Q: The target is an HU family DNA-binding protein from the Terrabacteria group: MTKQEFVDQVANSSGLGKSEAGKAVDSVLQVIEETLSRGGEVAFTGFGKFSVADRGARQGVNPQTGERIQIAASRVPRFSAGSSLKSAVKSGAGAPGGGEPGGGFGG

The starting antibody Fv, numbered sequentially along each chain, is: VH: QVQLQQPGTELVKPGASVKLSCKASGYTFTNYNMHWVKQRPGQGLEWIGHINPPFVASNYNEKFKRMATLTVDKSSSTAYMQLSSLTSEDSAVYYCARVLTRRVPALGYWGQGTSVTVSS VL: EIQMTQTTSSLSASLGDRVTISCRASQDIKKYLNWYQQKPDGTVKLLIYYASNLHSGVPSRFSGSGSGTDYSLTISNLEQEDIATYFCQQYLSAEWTFGGGTKLEIK

Predicted structure:
């Protein structure tokens, strides 16, 4: 699913126009990026959490020379799935159009 | 039970406007998107657009964007579609339809349709 | 814009037959496709959503299948009440489009 297709599905689900849905999606991505860049976290209860993980300095091997090298400590973005998202993926019940005809989740 | 009530017929002169109503009952009006669909006699279905009642946000088929305007009255649980600058090609049945659920964008509930006749 | 094509505009079949109605999208729609039935009196009902999910109250003789650009509605054991026009509709984009319809008649 491309970003544009994702925006279109947000429009379908929320009732927003395509332009408004696009701006909302862009803002969500920007807020997550800005928050993580400052070392913060974004938690969506039941869905998951965006955070920053530290990878400590460690030794590696230069593939051209065979020499041991230091790999510098780094910060990497991380997503940790919440229980509801994990359950939906495991069962397939959360698939688009799947699972609940007639309004089990209200929308 | 979900019901979408539409008037049966509307007669309109060429060049005029008409405002079609769709009165919803049996559910919380502001929780679900309302869609509008056109069908000319002997022809297929054409999607016109949808409206989100709480935000009065709407999205249109480009073909209808210039002549159709979707609105709602939350207090009466009624959706409206105004059609302007009507011609004989706009003579058709116009349906309102509600999505099945908020997560399933399929038209699960349909009105009976309003037959619009544009005549001189 | 995503065009939906139902090449067969009219189809005749006998009671008890297995009937297949085809629908082709101008691009991969990733199963974001619904099927509707319109009776001769103009009444429209949802049959299938997300390509293959049977809507509540629809007889089990109806089934949907397909992926990518090619989709089908199958009626096993055709009954008199199945005389109708059948429309496919895509919602991969926020601008929804219907196929032209396939009118089903009994011989």

A: Every structure and effect described here is computed, not measured.

Q: Step 1 replaces three VL tyrosines: Y to D at position 32, Y to V at 50 and Y to F at 91. The first touches target M1, Q9 and P96, the second P96 and G97, and the third's backbone hydrogen-bonds to Q9 and N12. Keep or drop?

A: Drop it; predicted binding suffers greatly. The variant cannot be placed reliably. Losing two broad rings may remove important packing surface.

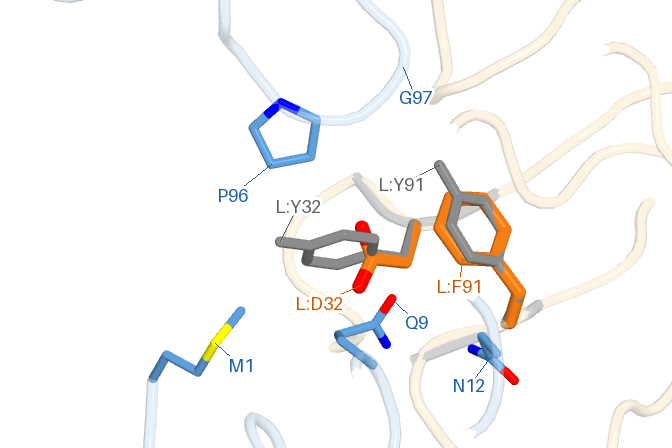
VL Y32D and Y91F, overlaid on the earlier pose near target M1, Q9, N12 and P96, with old side chains gray, new ones orange and target residues blue. Dashes in these pictures mark polar contacts in a single prediction; the text goes by what most predictions agree on, which may be fewer bonds.

Q: Step 2 makes VH R to N at 102, VH V to I at 104 and VL K to L at 30. The arginine contacts target S13 and G107, the valine G97, and the lysine salt-bridges E5. How do they rate?

A: Most likely beneficial to predicted binding, and this becomes the current lead. The pose shifts. VH N102 retains a backbone bond to S13 and rests against it, VH I104 meets G99, and VL L30 meets M1. Nonpolar contact may compensate for the exposed salt bridge, though no replacement is tested alone.

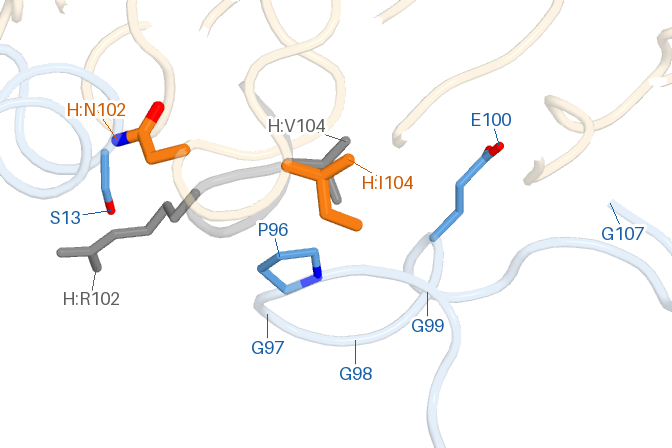
VH R102N and V104I near target S13, G97, G99 and G107.

Q: Step 3 makes VH I to S at 104, VL Y to W at 50 and VL W to H at 96. These touch target G99, G94 through P96, and N12, respectively. Favourable or unfavourable?

A: Unfavourable, as predicted; the lead stands. VH S104 touches G97 and VL W50 covers A95 through G97. VL H96 hydrogen-bonds to N12 but lacks tryptophan's packing, which may matter, as may lost contacts with target E100.

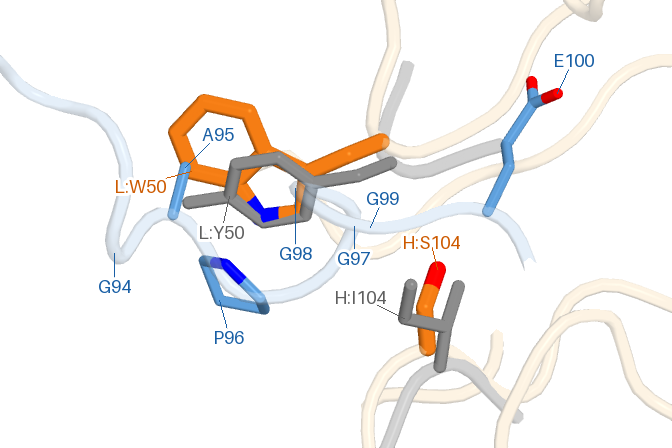
VL Y50W and VH I104S beside target G94 through E100.

Q: Step 4 makes VH T to S at 101, VH R to P at 103 and VL Y to D at 91. The VH pair touch target P101 and G97, and the tyrosine's backbone bonds to Q9 and N12. An improvement?

A: No, a predicted setback. VH S101 and VL D91 preserve those contacts, but VH P103 only grazes S13, and VH P105 leaves N12. The added proline may reshape CDR-H3.

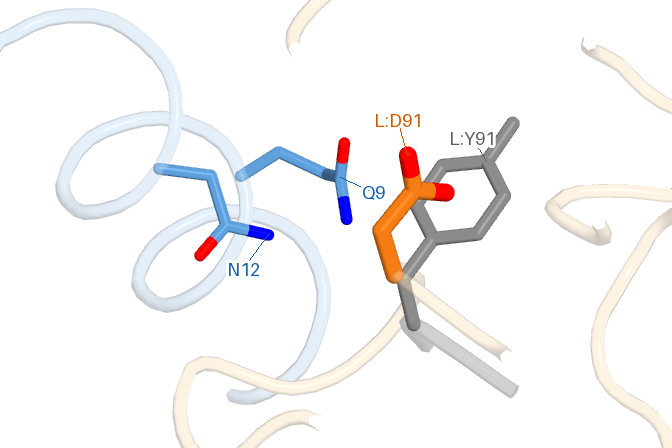
VL Y91D beside target Q9 and N12.

Q: Step 5 makes VH I to Y at 104, VL L to R at 54 and VL H to T at 55. The isoleucine touches target G99, the leucine skims E100, and the histidine hydrogen-bonds to E100. Keep or drop?

A: Either way; predicted binding hardly moves, so the lead stays. In a shifted pose, both VL positions disengage, while VH Y104 bonds to the G94 and A95 backbone and lies against A95 and P96. The target's glycine-rich tail seemingly accepts alternative grips.

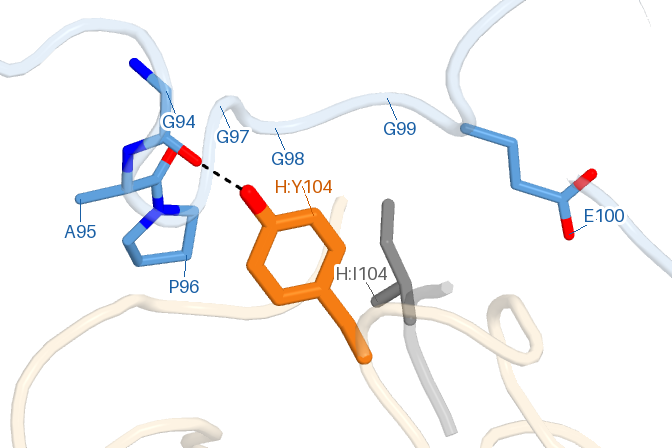
VH I104Y beside target G94 through E100.

Q: Step 6 combines VH I to Y at 104 with VH N to G at 33 and VL L to H at 30. The isoleucine meets target G99, the asparagine bonds to the N12 and S13 backbone, and the leucine meets M1. Your rating?

A: Most likely very harmful, by the prediction. The pose moves: VH Y104 bonds to the P96 and G97 backbone, VL H30 only brushes E5, and VH G33 loses contact. CDR-H2 also loses packing against G15 and L16. Since VH Y104 was tolerated before, suspicion falls on the other two; glycine may leave a gap.

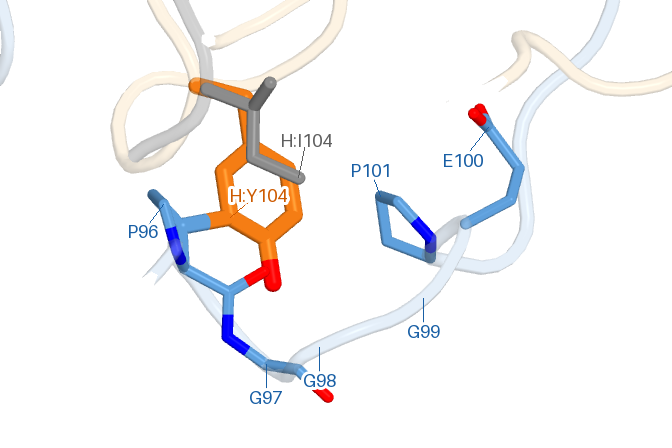
VH I104Y beside target P96 through P101.

Q: Step 7 makes VH R to H at 103, VL L to F at 92 and VL S to G at 93. The arginine touches target G97, the leucine contacts E5 and Q9, and the serine skims D8, Q9 and N12. Favourable?

A: Unfavourable in the prediction. VH H103 bonds to S13, VL F92 preserves leucine's contacts, and the VL G93 backbone bonds to N12. However, VH I104 leaves G99 and VH P105 leaves N12, so disturbed CDR-H3 packing may outweigh the new bonds.

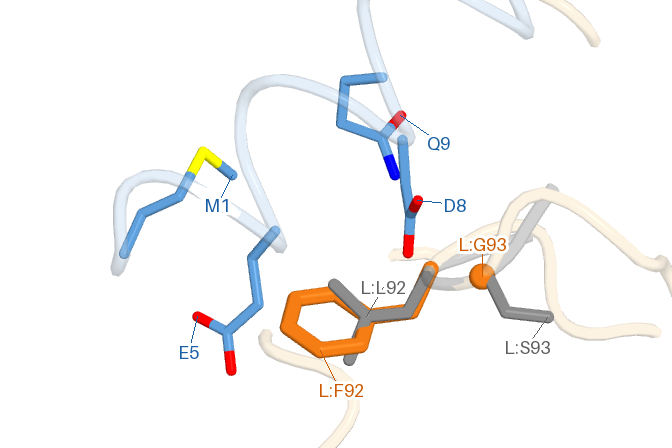
VL L92F and S93G near target M1, E5, D8 and Q9, with the old binder overlaid on the new pose.

Q: Step 8 makes VH S to D at 58, VL Y to L at 49 and VL Y to M at 50. The serine grazes target G15 and G17, VL Y49 touches A95 and E100, and VL Y50 spans G94 through P96. An improvement?

A: No, predicted binding falls. VH D58 stays peripheral, and as the pose shifts, both new VL residues touch only P96. Flat rings probably support the tail better than these aliphatic chains.

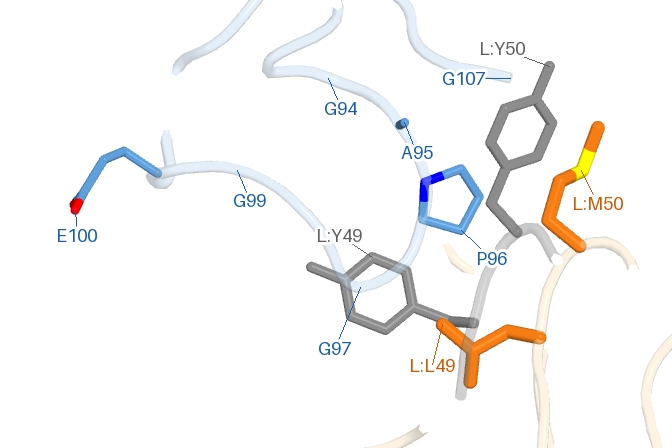
VL Y50M and Y49L near target G94, A95, P96 and E100.

Q: Step 9 alters VL CDR-L3: Y to T at 91, A to N at 94 and W to T at 96. The tyrosine's backbone bonds to target Q9 and N12, the alanine contacts D8, and the tryptophan bonds to and rests against N12. Keep or drop?

A: Drop it; predicted binding suffers badly. VL T91 retains the backbone bonds, VL N94 touches D8, A11 and K18 without alanine's backbone bond, and VL T96 loses contact. Removing both rings plausibly dismantles the seat for N12.

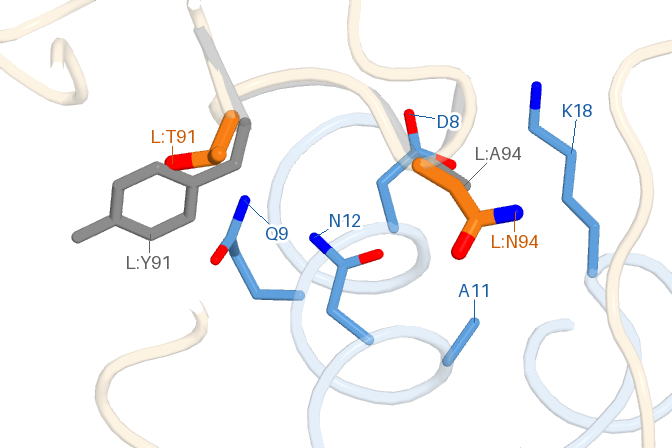
VL A94N and Y91T near target D8, Q9, A11, N12 and K18.

Q: Step 10 makes VL Y to P at 32, H to N at 55 and S to E at 56. The tyrosine touches target M1, Q9 and P96; the others bond to E100. How do they rate?

A: Most likely severely harmful to predicted binding. The pose changes and all three disengage. Step 5 tolerated losing the histidine's bond, pointing toward the missing tyrosine or repulsion between VL E56 and target E100.

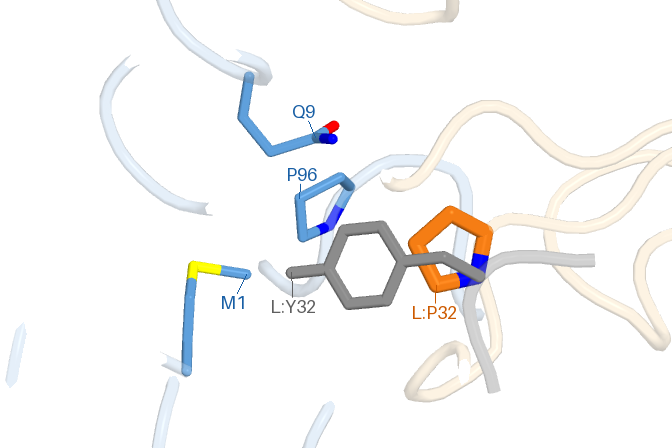
VL Y32P near target M1, Q9 and P96.

Q: Step 11 makes VH N to R at 33, VL Y to Q at 32 and VL Y to S at 91. The asparagine bonds to the target's N12 and S13 backbone, VL Y32 touches M1, Q9 and P96, and VL Y91 bonds to Q9 and N12. Favourable?

A: Predicted to be strongly unfavourable, with no dependable pose. Arginine may crowd the target's backbone, while two rings beside Q9 disappear.

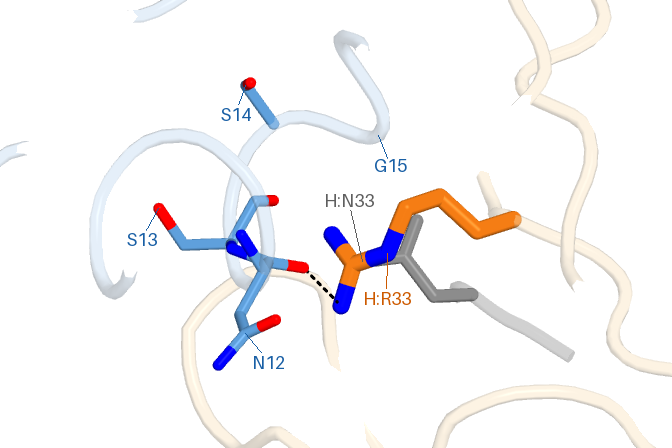
VH N33R near target N12 through G15.

Q: Step 12 makes VH S to H at 58, VH I to W at 104 and VL A to D at 94. The serine skims target G15 and G17, the isoleucine touches G99, and the alanine contacts D8. An improvement?

A: No, a large predicted decline. No trustworthy pose emerges, so contacts cannot explain it. Placing aspartate against D8 could cause repulsion.

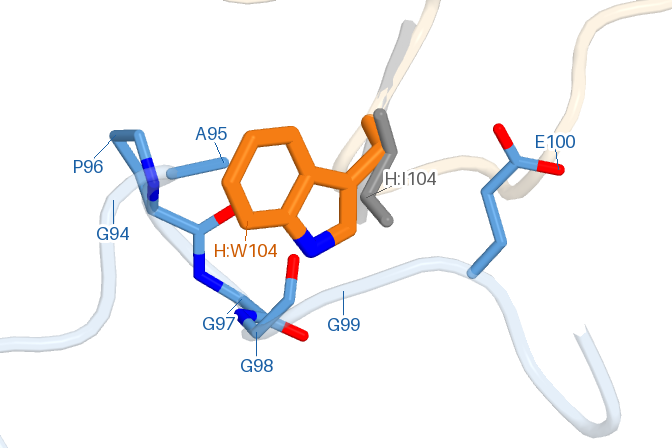
VH I104W, overlaid on the earlier pose beside target G94 through E100.

Q: Step 13 makes VH N to V at 33, P to K at 54 and F to L at 55. The asparagine bonds to the target's N12 and S13 backbone; the others make no stable contact. Keep or drop?

A: Keep it; predicted binding improves, making this the current lead. VH V33 nestles against G15 and F105, VH K54 grazes F105, and VH L55 brushes L16. VH Y32 gains G104, and VH H50 bonds to the L16 backbone. Valine may offer F105 a compact nonpolar surface that asparagine, glycine and arginine cannot, though its effect is not isolated.

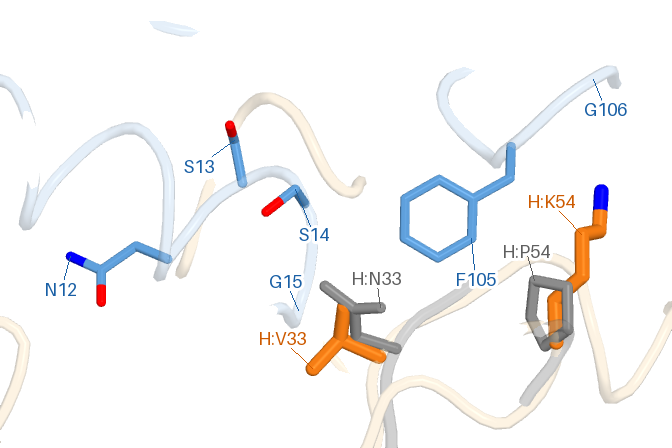
VH N33V and P54K near target N12 through G15, F105 and G106.

Q: Step 14 makes VH V to N at 33, VH N to R at 102 and VL L to K at 30. The valine touches target G15 and F105, the asparagine contacts G103 and F105, and the leucine touches M1. Your rating?

A: Most likely harmful to predicted binding; the lead holds. These starting residues regain their polar bonds: VH N33 to N12 and S13, VH R102 to S13, and VL K30 to E5. Their replacements' packing against F105 and M1 appears more valuable.

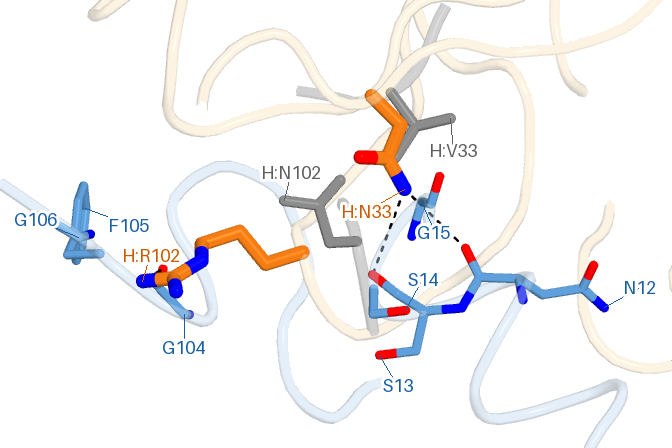
VH V33N and N102R near target N12 through G15 and G104 through G106.

Q: Step 15 makes VH N to S at 31, VH Y to H at 32 and VL L to I at 92. These contact the target's F105 backbone, G104, and E5 plus Q9, respectively. Favourable or unfavourable?

A: Neither; the prediction looks neutral, and the lead remains. All those contacts survive, probably because the bonds use backbone atoms and the side chains remain broadly similar.

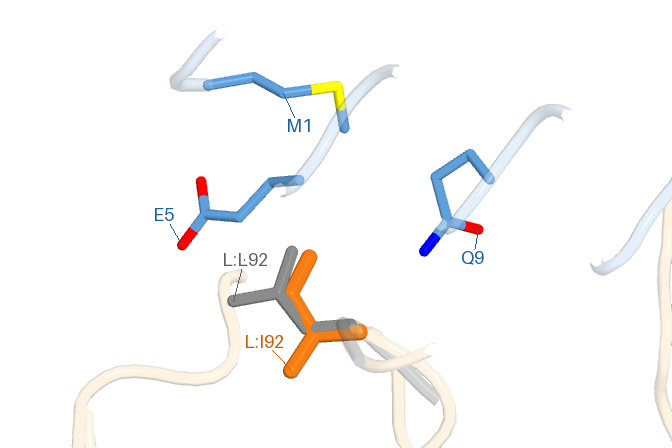
VL L92I near target M1, E5 and Q9.

Q: Which design is best overall?

A: That of step 13, carrying VH V33, K54, L55, N102 and I104, plus VL L30. It is predicted to bind far better than the start, with moderate confidence in the interface: VH: QVQLQQPGTELVKPGASVKLSCKASGYTFTNYVMHWVKQRPGQGLEWIGHINPKLVASNYNEKFKRMATLTVDKSSSTAYMQLSSLTSEDSAVYYCARVLTNRIPALGYWGQGTSVTVSS VL: EIQMTQTTSSLSASLGDRVTISCRASQDILKYLNWYQQKPDGTVKLLIYYASNLHSGVPSRFSGSGSGTDYSLTISNLEQEDIATYFCQQYLSAEWTFGGGTKLEIK

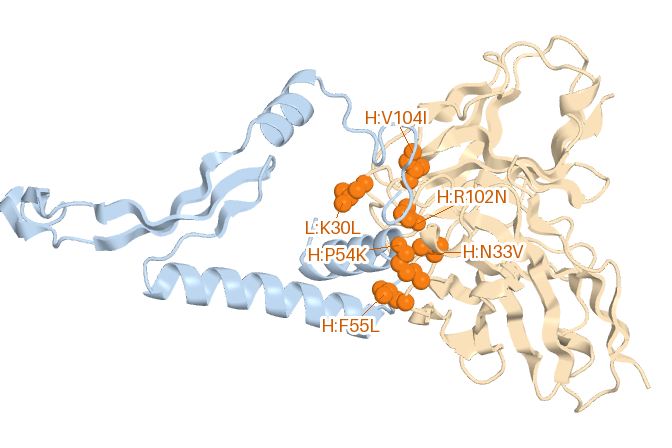
The final complex, with the target pale blue, the binder pale orange and changed side chains as orange spheres.

Q: What does this target want from a binder?

A: The predictions favour aromatic support around its first helix: VL Y32 against M1 and Q9, VL W96 against N12, and VL Y91, whose backbone joins that of VL L92 in bonding to Q9. They favour small, uncharged VL A94 beside D8 and nonpolar VL L30 beside M1. VH H50, N52 and N59, never varied, supply polar side chains for the backbone between S14 and K18.

On the tail, they favour VL Y50 against P96, and compact VH V33 and N102 around F105. Grips on G99 and E100 seem dispensable, and similar residues are tolerated at VH 31, VH 32 and VL 92.

They argue against stripping the VL rings, putting acids beside D8 or E100, and placing glycine or arginine at VH 33. Since the replacements come in groups, each single-position preference remains an inference.